Interviewer: The target is a Roadblock/LAMTOR2 domain-containing protein from Myxococcota: METQQIEKRPLRLPPLPRPGKPLYERRRNRFQDTKSALIAAFDGAVSRGELDLVVVADESGFVVSQSTTDLDLTMLAAVTPLVGRGRARATVKRDGQERGLSVKAIEVLGETLYVACLGGKFGSRERELATSASAAKRILLS

The starting design is a 75-residue minibinder: QPPKKVILILRVYFPSSDSLEIVLESNDLEADFDAEKGEATIHPKPDPTVSGRVQVLSMERIGDILIAHAHLIRN

Modelled complex:
């Protein structure tokens, strides 16, 4: 069973609207800058750590942002909060090969997000998880 | 009688040759099965407001363990 229902909260991006004129124009501009910055940070982590991917999920398991990949991360994101909270253990294979999964929670504007890194060696994956979590928090707060 | 452990085997197929298989083990999941539709809703035991719907391909119960092979139902 999936631990989150995607339909209740489509949160591919955090709800970061700011009061101001015009609100939807500023939010749309920040959305594109934020999206690009997050993807770039995560793609850097993938390259440096030789990871398969980085994904950020909200508490409901919806994808907030991710590294560039052709993989559909909907399922991995859906289970990520359970893994991050210690409520589930996930074994992940890619093309039959086991891949390590590391998950870290971050707090952004009163919301908990979960950053997950797949692949790489444990040391590199944990280093890049910490780097990605820090970058995500900084970018989403900017 | 609800299972004490859920093992959910999710496979995601892509246009490329790549595939991702996730086996999730948890003592905190429940499944509400709709036999007429062949569907299930799987959710955390303490929080039924967060759930996912899956199309069950096969299901086997061994004692208190539910093993389900399923794929996500898009909404």
């Amino acid at each position: 069973m999936e631990t989150q229902q995607i339909e209740k909260r489509p949160l591919r991006l955090p709800p970061l609207p700011r009061p101001g004129k015009p609100l939807y124009e500023r939010r749309r501009n920040r959305f594109q800058d934020t999206k690009s910055a997050l993807i770039a940070a995560f793609d850097g982590a993938v390259s440096r750590g030789e990871l398969d991917l980085v994904v950020v999920a909200d508490e409901s398991g919806f994808v907030v942002s991710q590294s560039t990949t052709d993989l559909d991360l909907t399922m991995l994101a859906a289970v990520t909060p359970l893994v991050g909270r210690g409520r589930a253990r996930a074994t992940v294979k890619r093309d039959g090969q086991e891949r390590g999964l590391s998950v870290k929670a971050i707090e952004v504007l009163g919301e908990t997000l979960y950053v997950a890194c797949l692949g790489g060696k444990f040391g590199s994956r944990e280093r890049e998880l910490a780097t990605s979590a820090s970058a995500a928090k900084r970018i989403l707060l900017s | 009688q609800p299972p004490k452990k859920v093992i959910l085997i999710l496979r995601v197929y892509f246009p490329s040759s790549d595939s991702l298989e996730i086996v999730l083990e948890s003592n905190d999941l429940e499944a509400d099965f709709d036999a007429e539709k062949g569907e299930a809703t799987i959710h955390p035991k303490p929080d039924p407001t967060v759930s996912g719907r899956v199309q069950v391909l096969s299901m086997e119960r061994i004692g208190d363990i539910l093993i389900a092979h399923a794929h996500l139902i898009r909404n």

Where do they meet?

Designer: All structures and binding outcomes here are computed predictions, with nothing measured experimentally. The binder's second strand pairs, backbone to backbone, with target Arg89, Thr91 and Lys93. Binder Ile22 and Leu24 cover a hydrophobic patch between that target strand and a helix carrying Met75, Leu76 and Val79. At either end, binder Asp18 and Asp28 form salt bridges with target Arg94 and Arg87, respectively.

Interviewer: Does the binder replacement V50I cost us any binding?

Designer: No, predicted binding holds. This loop valine grazes target Ser60, whereas isoleucine rests against target Arg85 in a shifted pose. The new contact brings no clear benefit, so the start remains the working design.

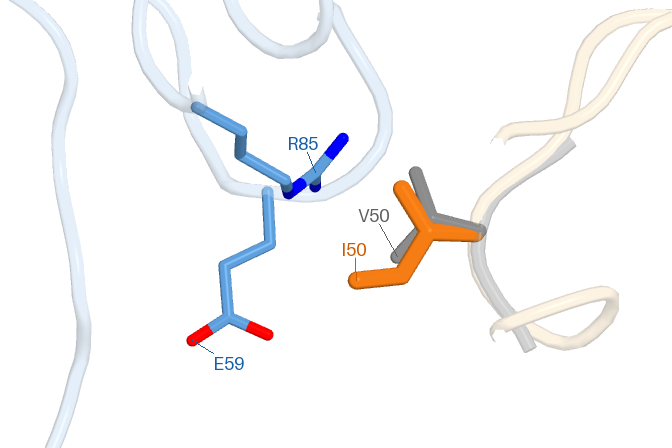
V50I near target Glu59 and Arg85, with the old binder laid onto the new pose, the old side chain gray, the new one orange and target residues blue. Each close-up shows one of several predicted models, with close polar atoms joined by dashes; the text follows the consensus of the predictions, so the two can differ.

Interviewer: How would you classify L10Y with H43Y: enhancing, neutral or detrimental?

Designer: Neutral, as modelled. Position 10, in the binder's first strand, contacts target Met75 with either side chain, while position 43, in the fourth, has no lasting contact either way. The pose moves, and neither replacement is kept.

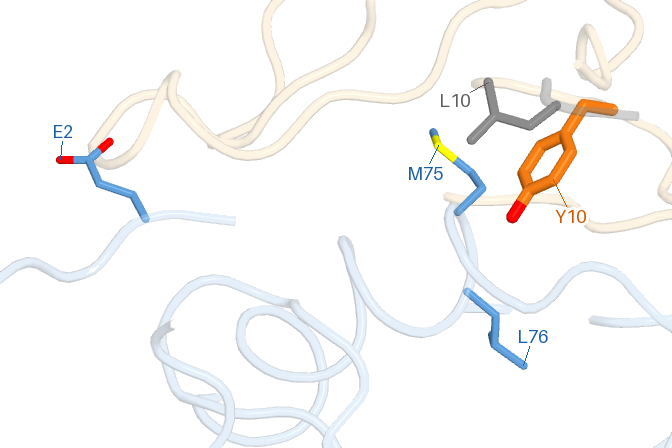
L10Y with target Glu2, Met75 and Leu76.

Interviewer: Is binding diminished in the S51K variant?

Designer: No, it is predicted to be undiminished. The pose shifts, but neither serine nor lysine at this fifth-strand position steadily engages the target. Serine stays.

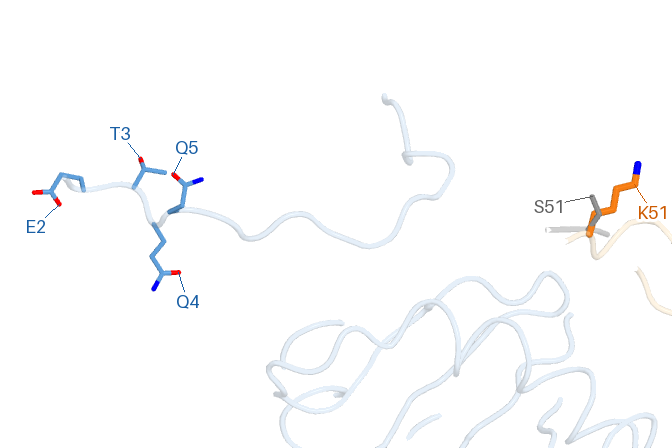
S51K with target Glu2, Thr3, Gln4 and Gln5.

Interviewer: Are P44Y and P46D together tolerated without loss of affinity?

Designer: Yes, and predicted affinity even improves. The prolines only brush target Leu82 and Arg87. Now Tyr44, in the binder's fourth strand, lies against both and hydrogen-bonds to target Arg85, while Asp46, in the following loop, forms a salt bridge with target Arg87. The pose shifts, and binder Leu20 loses target Val92. Both replacements plausibly suit this arginine-rich edge, though this trial cannot divide the credit. Both enter the working design.

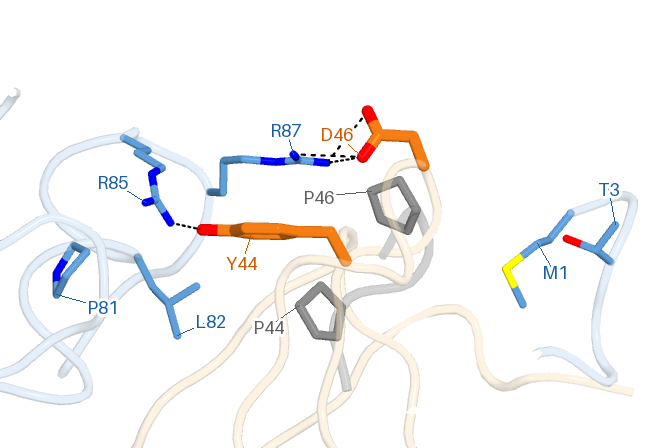
P44Y and P46D with target residues including Pro81, Leu82, Arg85 and Arg87.

Interviewer: Does D28W cost us anything?

Designer: Yes, predicted binding drops. Tryptophan in this loop still touches target Arg87 but cannot form aspartate's salt bridge, and binder Tyr44 loses its contact with that arginine. Bulk seems a poor substitute for charge here, so aspartate stays.

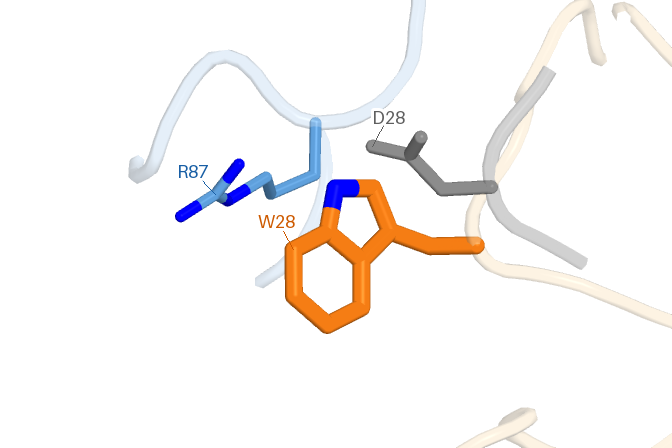
D28W with target Arg87.

Interviewer: How would you classify I22M with P48Q?

Designer: Detrimental, by prediction. Binder Ile22 nestles among target Met75, Leu76, Val79 and Val92, while binder Pro48, in a loop, has no steady partner. The variant cannot be placed reliably, so its contacts are unknown. I suspect flexible methionine fits the patch less well, but either replacement could be responsible. Both are dropped.

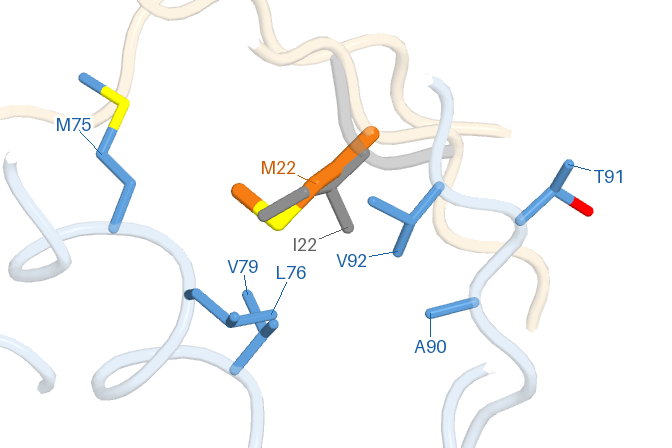
I22M with target Met75, Leu76, Val79, Ala90, Thr91 and Val92.

Interviewer: Is binding diminished with D18K plus S51K?

Designer: No, computed binding is about the same, in a shifted pose. Binder Asp18 pairs with target Arg94 but sits near the like-charged target Asp95. Lysine still touches target Leu71 but puts positive charge beside Arg94, perhaps trading one repulsion for another. Binder position 51 loses only faint contacts with target Arg9 and Leu11. Neither replacement is kept.

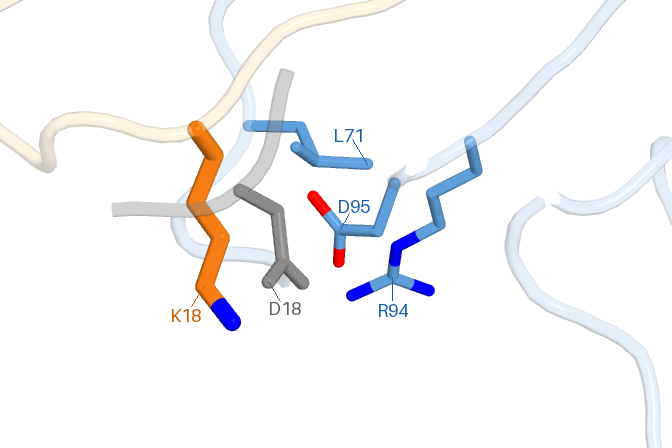
D18K with target Leu71, Arg94 and Asp95.

Interviewer: Is N75E tolerated?

Designer: Yes, with predicted affinity essentially unchanged. The binder's last residue makes no stable target contact in either form. The pose shifts and binder Leu20 regains target Val92, but the working design stays as it is.

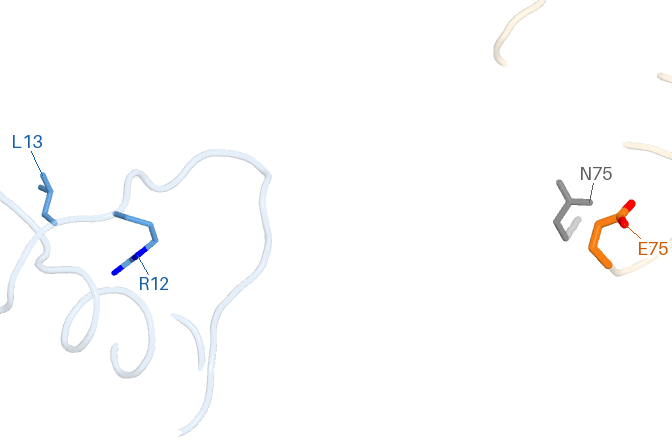
N75E with target Arg12 and Leu13.

Interviewer: Is there a binding cost to V23T?

Designer: No cost is predicted. This second-strand residue hydrogen-bonds to target Thr91 through its backbone, which threonine does too. The pose moves and binder Ile22 loses target Val92, without an evident penalty. Valine stays.

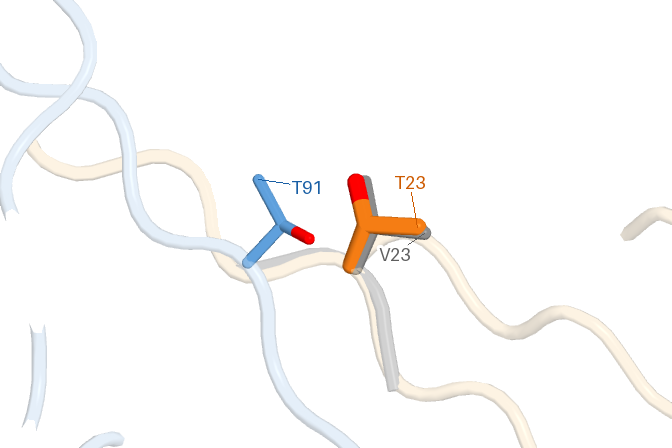
V23T with target Thr91.

Interviewer: Is D28T enhancing, neutral or detrimental?

Designer: Detrimental to predicted binding. No dependable pose emerges, so I cannot describe threonine's contacts. Still, both a small and a large neutral residue now fare worse than aspartate, suggesting that its charge pairing with target Arg87 matters. Aspartate is retained.

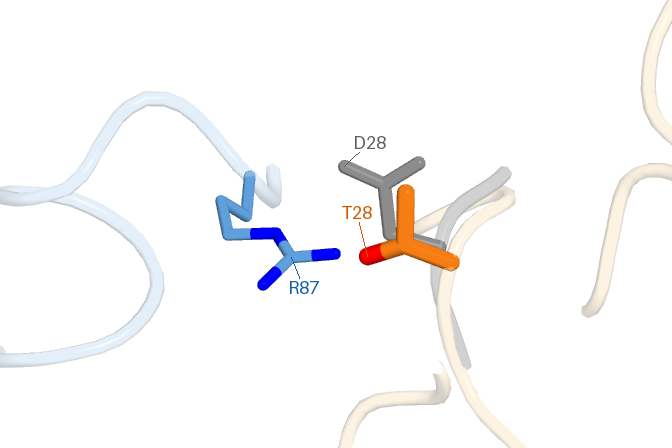
D28T with target Arg87, the variant laid onto the earlier design's pose.

Interviewer: Does I22Y diminish binding?

Designer: Yes, binding is expected to weaken, and the variant's placement is uncertain. Tyrosine may be too large and polar for isoleucine's seat between the target's helix and strand. That would fit a preference for compact, branched shape, which the methionine variant also hints at. Isoleucine stays.

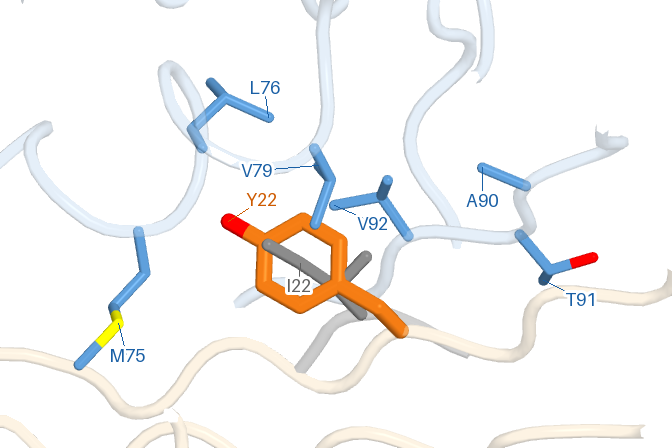
I22Y with target Met75, Leu76, Val79, Ala90, Thr91 and Val92.

Interviewer: Is D18S tolerated without loss of affinity?

Designer: Yes, and modelled affinity rises. Serine gives up the salt bridge with target Arg94 and only skims target Leu71 and Asp95. As the pose shifts, binder Arg74 gains a hydrogen bond to the backbone of target Gly61 and settles against target Phe62. Aspartate and lysine each meet a like charge at position 18, so a small neutral residue may suit it better. Ser18 joins the working design.

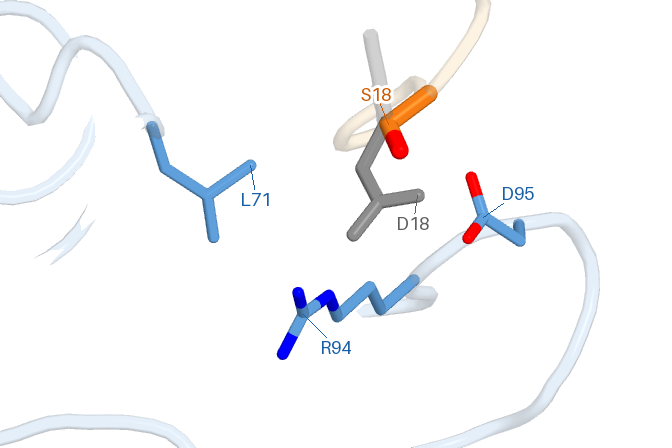
D18S with target Leu71, Arg94 and Asp95.

Interviewer: Do we lose any binding with V23I?

Designer: No, it holds in the prediction. The backbone bond to target Thr91 persists, as with threonine, suggesting that these beta-branched residues support the strand about equally well. Valine remains.

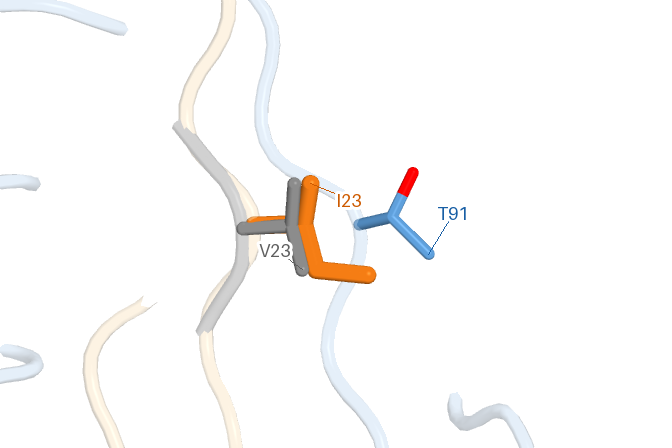
V23I with target Thr91.

Interviewer: How would you classify Q1N?

Designer: Neutral for computed affinity. Neither amide side chain finds a steady target partner from the binder's N-terminus, and the replacement is not carried forward.

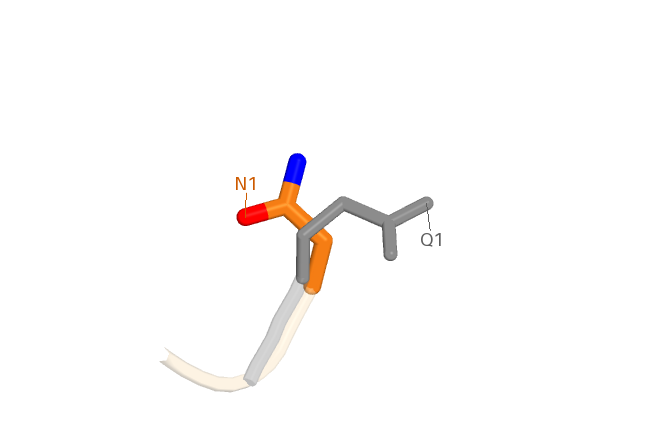
Q1N, with no target residue close enough to be drawn.

Interviewer: Is binding diminished in the Y44Q variant?

Designer: Yes, it is predicted to fall. Glutamine still meets target Leu82 but loses tyrosine's contact with target Arg87 and its hydrogen bond to target Arg85. The broad ring and its hydroxyl apparently span this patch as glutamine cannot. Tyrosine stays.

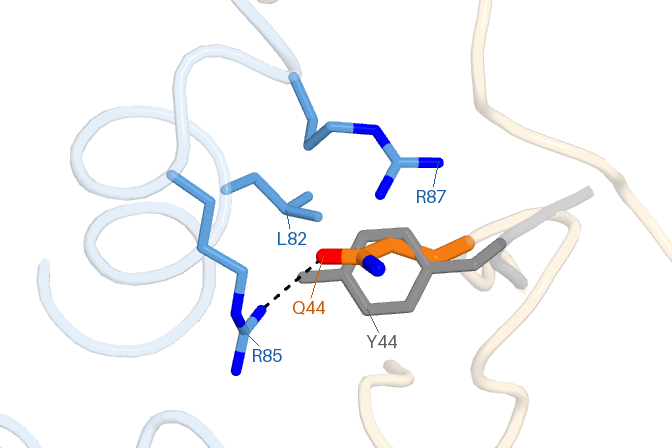
Y44Q with target Leu82, Arg85 and Arg87, the old binder laid onto the new pose.

Interviewer: Is V12S tolerated?

Designer: Yes, and predicted affinity improves greatly. Valine in this loop leans on target Met75, which serine hardly reaches. Elsewhere, binder Ser18 gains a backbone hydrogen bond with target Asp72, and binder Leu20 picks up target Leu71 and Leu76. Binder Phe14 releases target Leu71 and Asp72, and binder Ser19 loses its backbone bond with target Asp95. The smaller residue may let the loop settle into a better arrangement. Ser12 enters the working design.

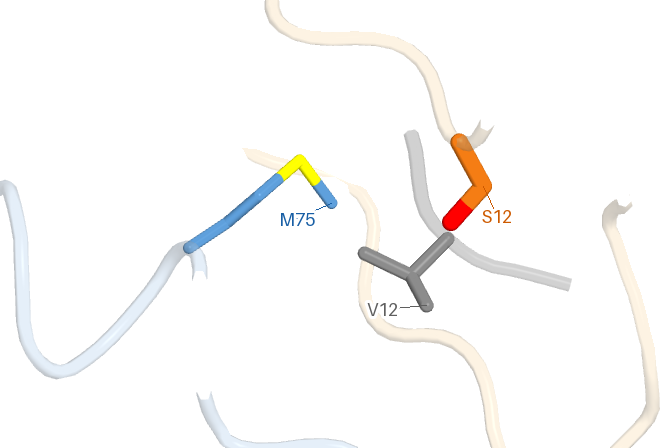
V12S with target Met75.

Interviewer: Does L10Y on its own cost us anything?

Designer: Yes, a large loss of binding is predicted. Binder Leu10 now only grazes target Met75 and Val79, whereas tyrosine presses against both. These contacts do not explain the loss. Since L10Y is neutral alongside H43Y in the starting design, its effect probably depends on the surrounding sequence. Leucine stays.

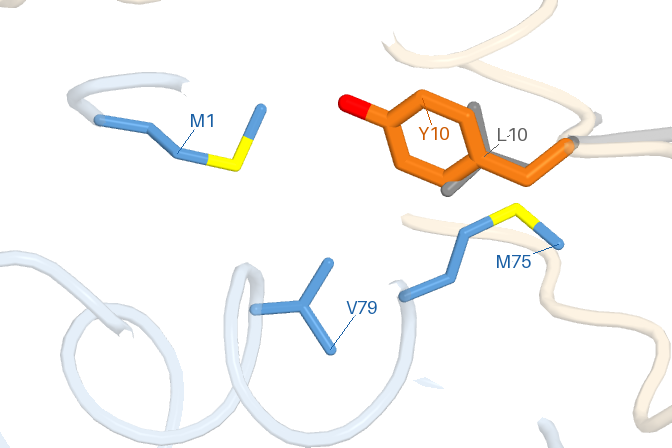
L10Y with target Met1, Met75 and Val79.

Interviewer: Which design is best overall?

Designer: The one carrying V12S, D18S, P44Y and P46D, predicted to bind far better than the start, with a confidently modelled interface: QPPKKVILILRSYFPSSSSLEIVLESNDLEADFDAEKGEATIHYKDDPTVSGRVQVLSMERIGDILIAHAHLIRN

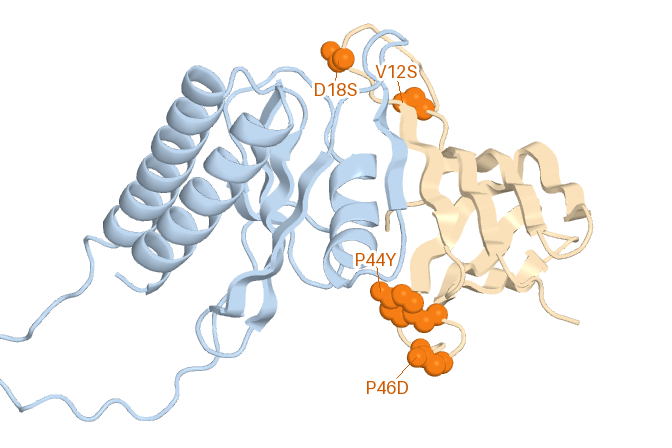
The whole final complex, with the target pale blue, the binder pale orange and side chains that differ from the start as orange spheres.

Interviewer: What does this target want from a binder?

Designer: The predictions favor a strand paired to the target through the backbones of binder positions 21, 23 and 25, with valine, threonine or isoleucine all acceptable at 23. Aliphatic binder residues Leu20, Ile22 and Leu24 cover the neighbouring hydrophobic patch, supported by binder Leu29 and Leu72 along the target helix.

Around target Arg85 and Arg87, they favor aspartate at binder position 28 and tyrosine at 44. Binder Asp46 adds a salt bridge, though its separate worth is untested. At the other end, they favor small, neutral serines at binder positions 12 and 18, with the loop bonded to the backbone of target Asp70 and Asp72. Binder Arg74 extends the interface to target Gly61 and Phe62.

They argue against removing the charge at binder position 28 or the ring at 44, and against tyrosine at 22 or, in the final setting, at 10.